# Side-chain changes in a minibinder against a mycobacterial PepSY domain-containing protein

The target is a PepSY domain-containing protein from Mycobacterium, possibly represented here by a single domain. Its site spans helices, strands and loops, and mixes aromatic and aliphatic side chains with charged ones.

Target sequence: MSLDETLREHFAGVSTAEIIRRINRAPDFGYDDEEYELNRRLTEQSLTWKWVRGDSGHQVVEVFNPQTGQPAAFR

Starting minibinder, 86 residues: PTEEERRIAALTKINTVLHRVLKGFIKRHGIEGDGIQRARVDLPNRHIAASTAEELAEAAAEYVAFLESVIDPDEYEELLREGAAQ

Co-folded model of the target and the binder:
Amino acid sequence: MSLDETLREHFAGVSTAEIIRRINRAPDFGYDDEEYELNRRLTEQSLTWKWVRGDSGHQVVEVFNPQTGQPAAFR
Amino acid sequence: PTEEERRIAALTKINTVLHRVLKGFIKRHGIEGDGIQRARVDLPNRHIAASTAEELAEAAAEYVAFLESVIDPDEYEELLREGAAQ
């Protein structure tokens, strides 16, 4: 089974917002599976993400449109 | 398991170890360079899209080429050992 198929099955029913919350709460730059799935979902929307330092000093996910370079809403 | 299935399993593990090397490098040095930020998305996406042993081998080769281009050889060997031990 491919990584794509595994990710789709594992995260079925899990919202993108919840995936981001898990990444933001994870120690040491997130979890492998959640980051892979976020990459997969955002690529389908022509979006990407990066870590940014929030006001608290912790690294958090920022979703952005790579064509505009600006933060973007996601599904 | 078939020969193809064994190759896929081995190459999947290699891609996973290489991803751990990238994350270990980022943990030590930060995510400051544009090359690092782009590679952190592009390399995992290549693995995600791969379904054959040949595609997995190509993804791993791209990972190795990138990592060798940015990480000092002694540090790369250290990070490989750490990633493989997990």
């Amino acid at each position: 089974m491919s990584l794509d198929e595994t990710l789709r099955e594992h995260f079925a029913g899990v919202s993108t917002a919840e995936i981001i919350r898990r990444i933001n709460r994870a120690p040491d730059f997130g979890y492998d599976d959640e980051e892979y799935e976020l990459n997969r979902r955002l690529t389908e929307q022509s979006l990407t993400w990066k870590w940014v330092r929030g006001d608290s000093g912790h690294q958090v996910v920022e979703v952005f449109n790579p064509q505009t370079g600006q933060p973007a809403a996601f599904r | 398991p078939t020969e193809e299935e064994r190759r896929i399993a081995a190459l999947t593990k290699i891609n996973t170890v290489l991803h751990r090397v990238l994350k270990g490098f980022i943990k030590r040095h930060g995510i400051e360079g544009d090359g690092i930020q782009r590679a952190r998305v592009d390399l995992p996406n290549r693995h995600i899209a791969a379904s054959t042993a040949e595609e997995l081998a190509e993804a791993a080769a791209e990972y190795v080429a990138f990592l060798e281009s940015v990480i000092d050889p002694d540090e790369y060997e250290e990070l490989l050992r750490e990633g493989a031990a997990q």

Initially, binder helix 1 lies against target Asp28, Phe29, Asp32, Glu35 and Tyr36, while helix 2 extends from target Trp49 and Trp51 to Leu3 and Leu7. All structures and binding effects described here are computed, not measured. Each round tests a mutation against the baseline, the best design so far.

## 1. K23L

K23L, in helix 1, gives a poorer predicted binder. The lysine forms salt bridges with target Asp32 and Glu35 and a hydrogen bond to the backbone of target Gly30. Leucine can do neither, which probably explains the loss, although the variant cannot be placed reliably.

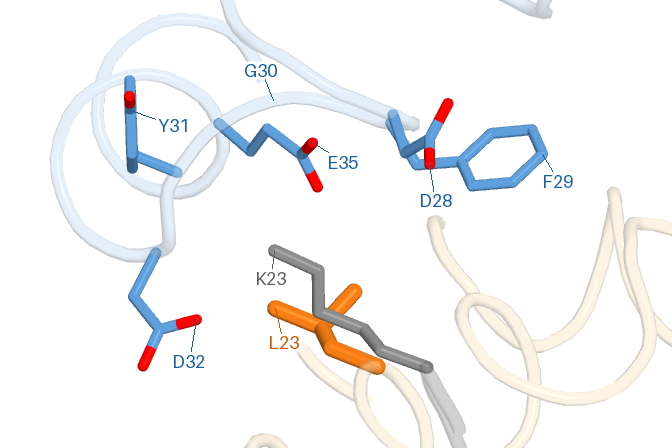
K23L near target Asp32 and Glu35, with the old side chain gray, the new one orange and target residues blue. Here and below, any dashes link polar atoms that lie close in one sampled model; the description keeps to bonds found in a majority of the models.

## 2. G30E

The loop mutation G30E is favored by the calculation and enters the baseline. Glycine has no steady target contact, whereas glutamate lies against target Arg53 and forms a salt bridge with it. Binder Arg20 also gains a salt bridge to target Asp32, while binder Ile31 leaves target Trp51. The added charge pairs plausibly supply the benefit.

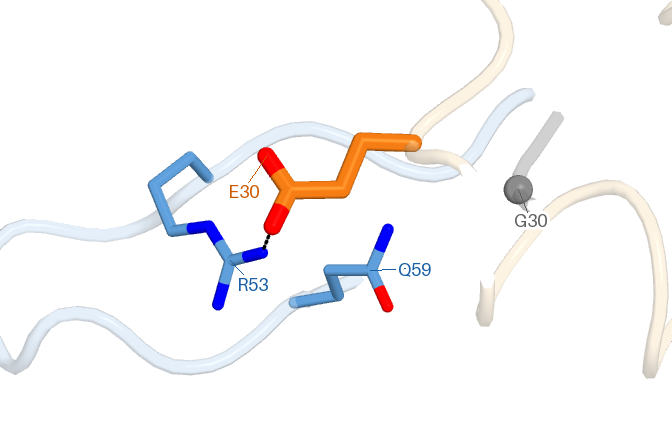
G30E with target Arg53 and Gln59.

## 3. R38D

With R38D in helix 2, the design is predicted to bind more weakly. The arginine only grazes target Pro66 and the variant's placement is uncertain, so the contacts do not explain the result.

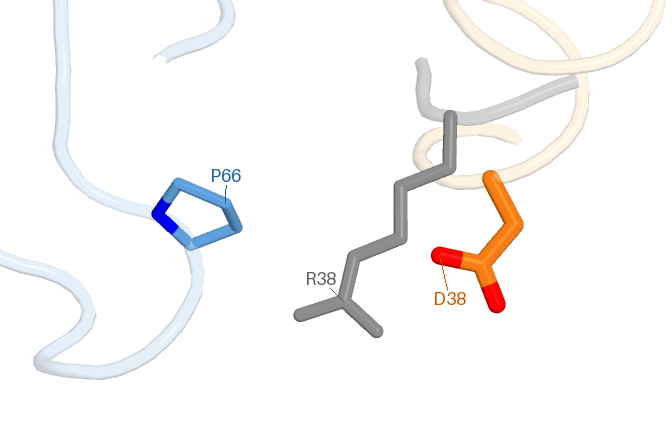
R38D overlaid on the earlier design's pose, near target Pro66.

## 4. K27S

K27S, in helix 1, is strongly disfavored by the calculation. The lysine rests against target Trp51 and Gln59. No dependable arrangement emerges for the variant, but serine is probably too short to reach these partners.

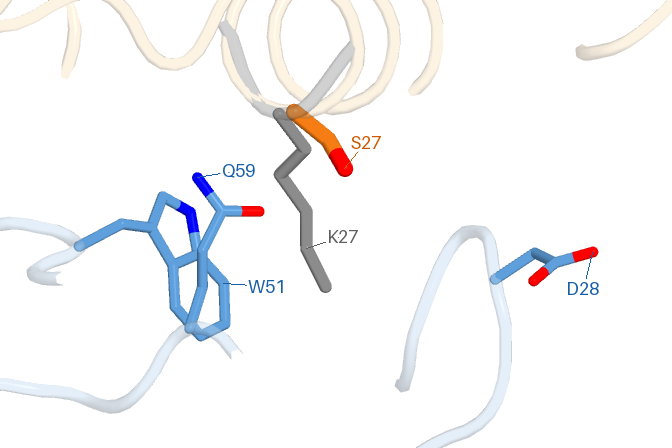
K27S overlaid on the earlier design's pose, with target Asp28, Trp51 and Gln59.

## 5. R20Y

The helix 1 mutation R20Y yields a poorer predicted binder. Arginine lies against target Asp32 and pairs with its charge. Neutral tyrosine cannot keep that salt bridge, a likely cost, though its own contacts are unresolved.

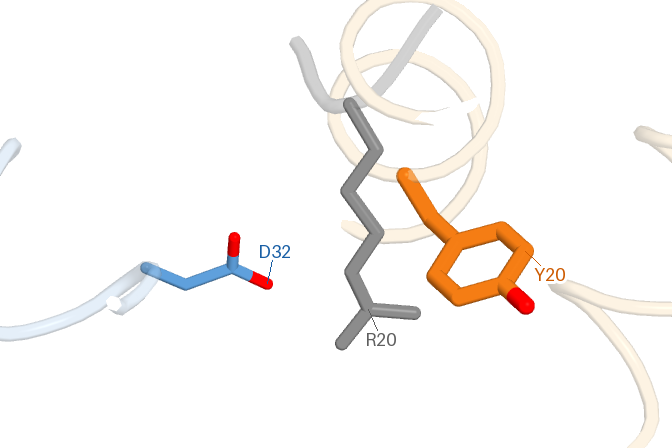
R20Y beside target Asp32.

## 6. T16A

The calculation disfavors T16A, in helix 1. Threonine makes only marginal contact with target Asp32 and Tyr36, and the variant has no trustworthy bound model, leaving the cause unclear.

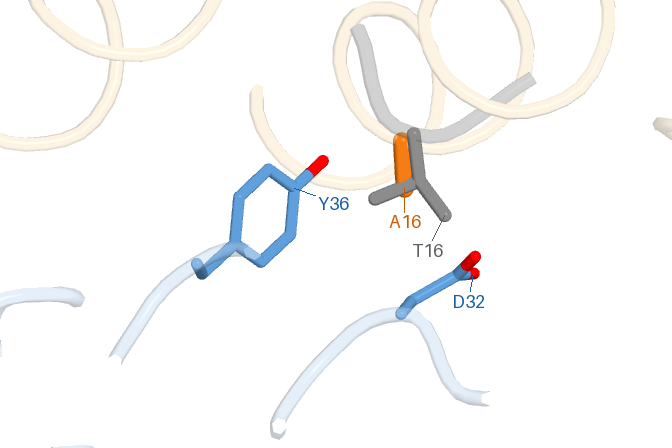
T16A with target Asp32 and Tyr36.

## 7. R40E

R40E, in helix 2, leaves predicted binding essentially unchanged and is not kept. Glutamate preserves arginine's packing against target Trp49 and trades a hydrogen bond to that residue's backbone for one to target Trp51. It also brings negative charge close to target Glu35, which may cancel any benefit. Elsewhere, binder Glu32 gains a salt bridge to target Arg53, and binder Lys23 loses one to target Glu35.

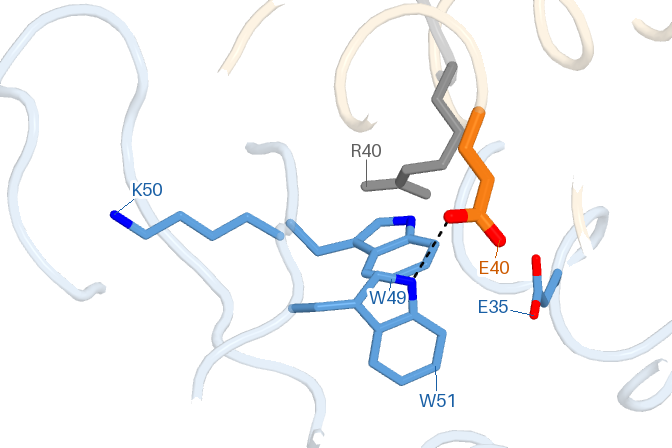
R40E among target Glu35, Trp49 and Trp51.

## 8. Q37R

Q37R, in helix 2, is about neutral in the calculation, so the baseline stands. Glutamine contacts target Lys50, whereas arginine reaches target Thr48 and Phe64, apparently an even exchange.

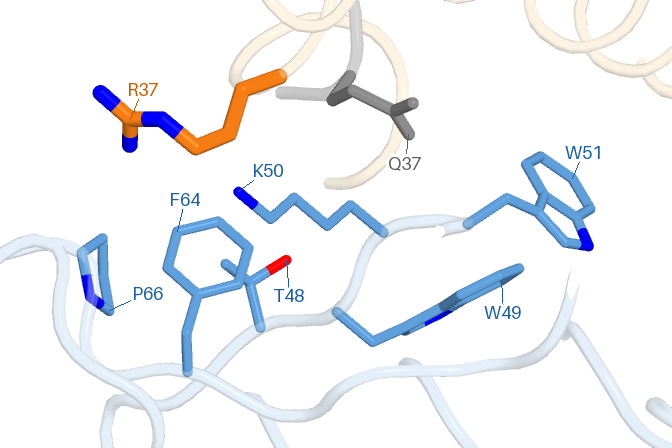
Q37R with target Thr48, Lys50 and Phe64.

## 9. R20N

The R20N variant is predicted to bind much more weakly. Its geometry is uncertain, but asparagine, like tyrosine, cannot form the salt bridge from helix 1 to target Asp32. Both results suggest that charge matters here, and asparagine's shorter reach may add to the penalty.

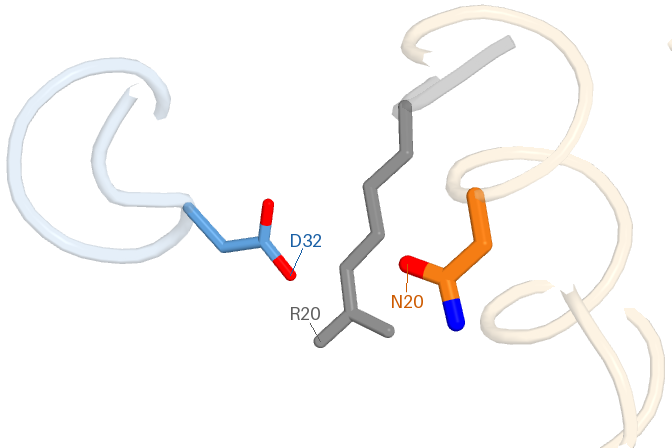
R20N beside target Asp32.

## 10. I48L

I48L, in helix 2, makes a poorer predicted binder. Isoleucine nestles among target Leu3, Asp4, Leu7 and Tyr36. Leucine is similarly hydrophobic but branches differently, so shape may matter in this patch, although no reliable model of the variant confirms it.

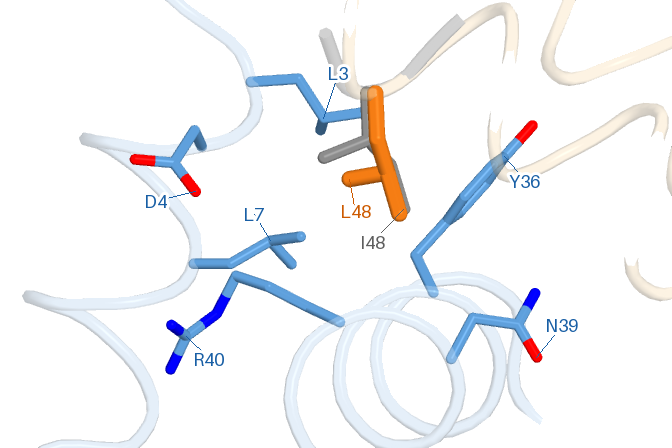
I48L among target Leu3, Asp4, Leu7 and Tyr36.

## 11. R40Q

With R40Q in helix 2, the design is predicted to bind more tightly and becomes the baseline. Like glutamate, glutamine keeps the packing against target Trp49 and replaces arginine's hydrogen bond to that backbone with one to target Trp51. Both variants also shift the surrounding salt bridges in the same way. Glutamine's advantage is therefore probably its neutrality, which avoids repelling target Glu35.

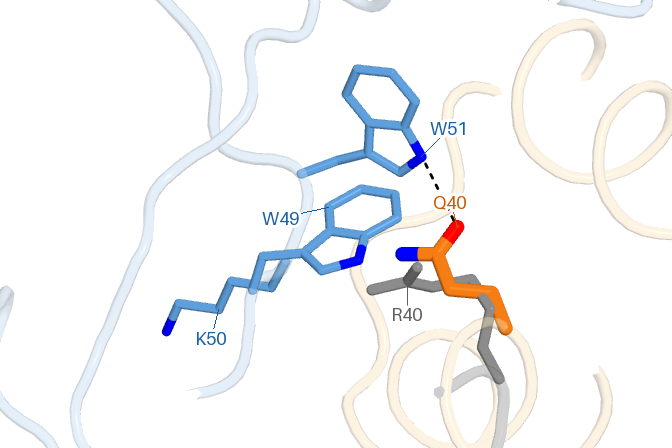
R40Q with target Trp49, Lys50 and Trp51.

## 12. K23L

On the updated baseline, K23L is again disfavored by the calculation. Leucine touches target Gly30 and Glu35, but gives up lysine's salt bridge to target Asp32 and its hydrogen bonds to the backbone of target Phe29 and Tyr31. Nonpolar contact seems an inadequate substitute in this acidic region.

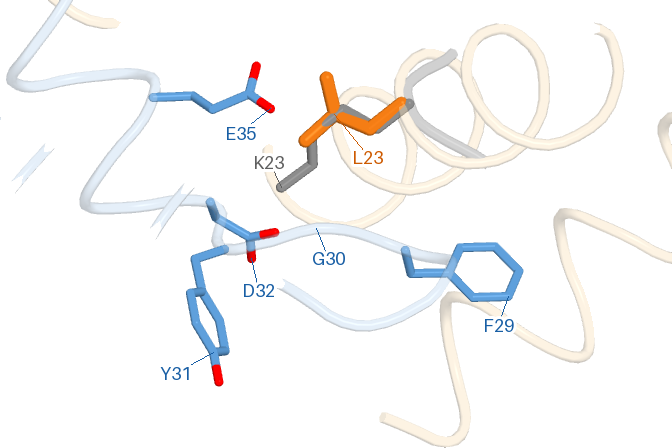
K23L with target Phe29, Gly30, Tyr31, Asp32 and Glu35.

## 13. K27R

K27R, in helix 1, weakens predicted binding. Arginine retains the contact with target Trp51, adds one with target Asp28 and donates hydrogen bonds to the backbone of target Ala26 and Pro27. These additions do not explain the decline, but positive charge alone appears insufficient here.

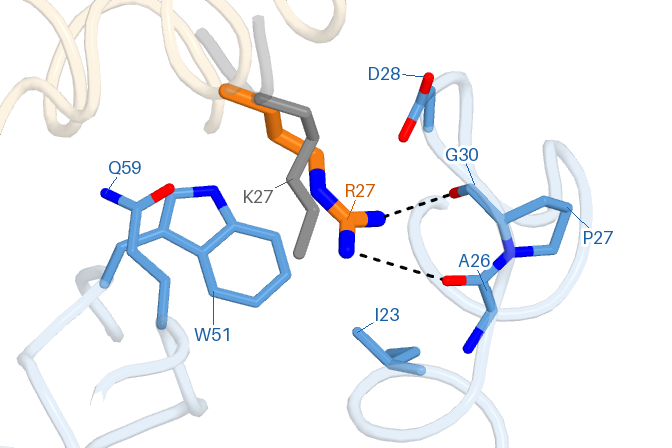
K27R with target Ala26, Pro27, Asp28 and Trp51.

## 14. H19Y

H19Y, in helix 1, produces a far better predicted binder and is carried forward. Histidine contacts only target Tyr36. Tyrosine lies against target Asp32, Glu35 and Tyr36 and hydrogen-bonds to Glu35, suggesting that its ring and hydroxyl suit this aromatic, acidic surface. Among other shifts, binder Lys23 regains its salt bridge to target Glu35 and meets target Trp51, while binder Glu32 loses its pairing with target Arg53.

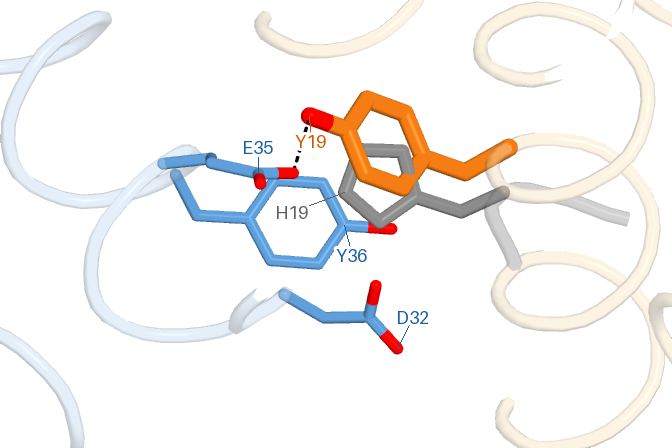
H19Y with target Asp32, Glu35 and Tyr36.

## 15. Y19W

The calculation strongly disfavors Y19W. Tryptophan covers the same target residues as tyrosine but lacks the hydrogen bond to target Glu35, and binder Lys23 loses contact with target Trp51. Taken with histidine, this suggests that a well-placed hydroxyl matters more than ring size.

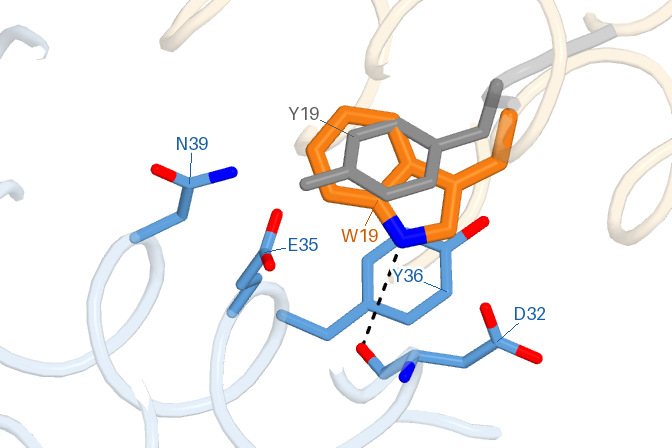
Y19W with target Asp32, Glu35, Tyr36 and Asn39.

## 16. Q86H

Predicted binding is about the same with Q86H, at the binder's C-terminus, and the mutation is not adopted. Either side chain rests against target Phe29. A hydrogen bond from binder His47 to target Tyr36 disappears without evident cost.

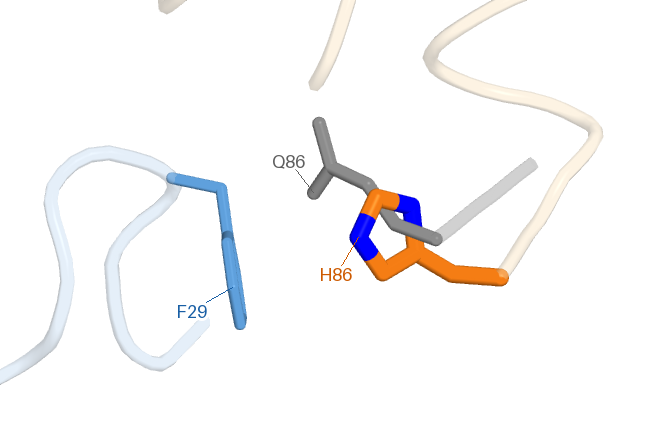
Q86H beside target Phe29.

## 17. K23N

K23N, in helix 1, gives a much poorer predicted binder. Asparagine keeps the hydrogen bond to the backbone of target Phe29 and forms others with target Glu35 and Trp51, but the salt bridges to target Asp32 and Glu35 are gone. Polar and nonpolar replacements both fall short, pointing to a need for lysine's charge and reach.

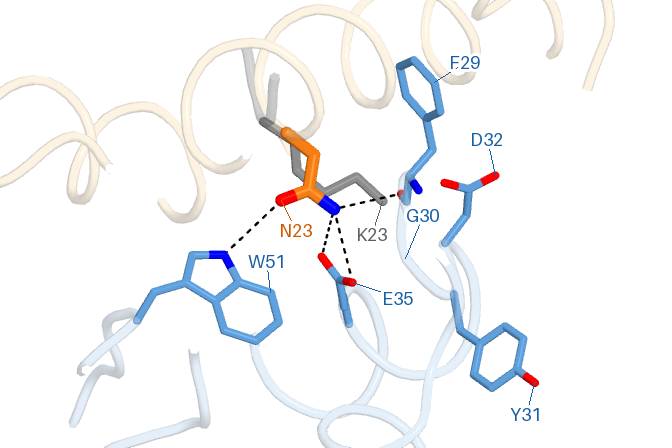
K23N with target Phe29, Asp32, Glu35 and Trp51.

## 18. A50G

The loop variant A50G is predicted to bind far more weakly. Alanine merely brushes target Ser2, and the variant cannot be positioned with confidence. The contacts offer no explanation, though glycine might loosen the backbone after helix 2.

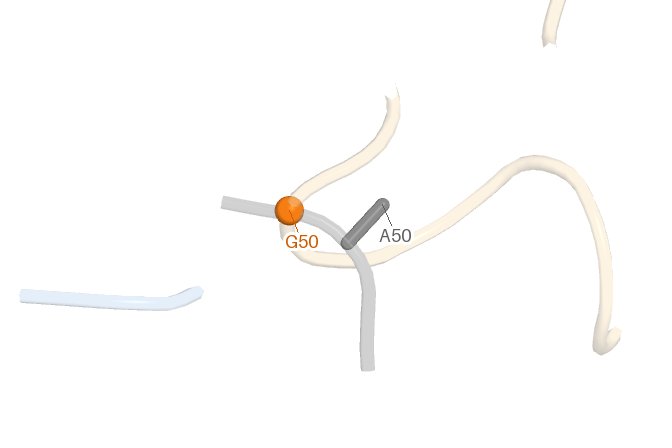
A50G, with no target residue near enough to be drawn.

## 19. S51E

S51E, in the same loop, is favored by the calculation and joins the baseline. Serine scarcely reaches target Ser2, glutamate has no stable target partner, and binder His47 loses its hydrogen bond to target Tyr36. These changes do not account for the gain.

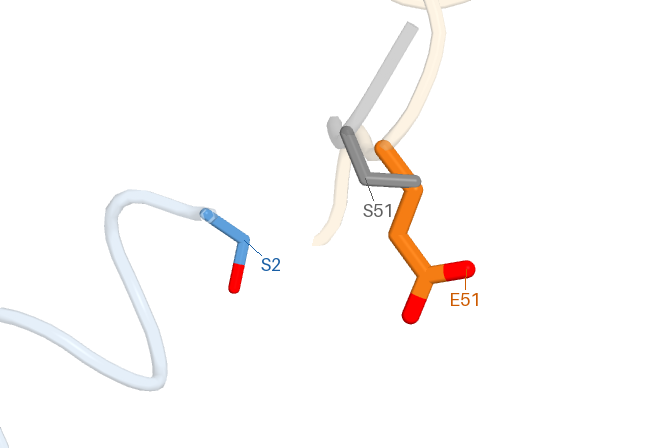
S51E near target Ser2.

## The resulting design and the target's preferences

The best design carries H19Y+G30E+R40Q+S51E. It is a far better predicted binder than the starting design, and its interface is modelled with confidence.

Final sequence: PTEEERRIAALTKINTVLYRVLKGFIKRHEIEGDGIQRAQVDLPNRHIAAETAEELAEAAAEYVAFLESVIDPDEYEELLREGAAQ

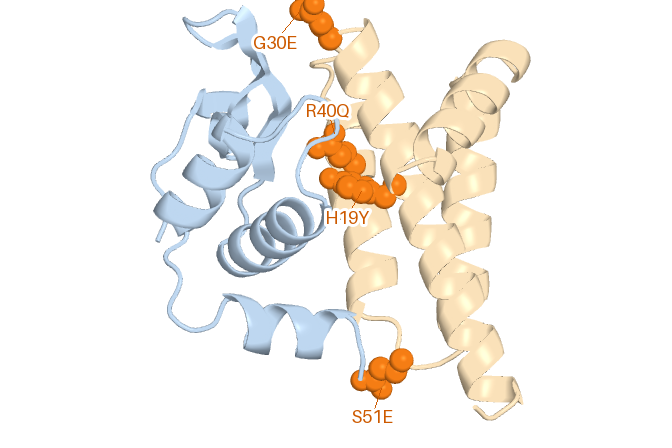
The final complex, with the target pale blue, the binder pale orange and side chains that differ from the start as orange spheres.

On binder helix 1, the predictions favor positive charge and a hydrogen-bond donor facing the target's acidic helix. Binder Arg20 pairs with target Asp32, binder Lys23 with target Asp32 and Glu35, and binder Tyr19 offers its ring to target Tyr36 and its hydroxyl to Glu35. Lysine is preferred at binder position 27, against target Trp51 and Gln59, and glutamate at position 30, opposite target Arg53.

On helix 2, they favor a neutral amide at binder position 40, beside target Trp49 and Trp51, and isoleucine at position 48, against target Leu3, Leu7 and Tyr36. Binder Ala50 and Glu51 are preferred in the following loop, for reasons the contacts leave open.

The calculations argue against removing the positive charge at binder positions 20 and 23, placing an acid near target Glu35, or introducing glycine at binder position 50. They also caution against treating similar side chains as interchangeable, since Y19W, K27R and I48L each preserve chemical class yet weaken predicted binding.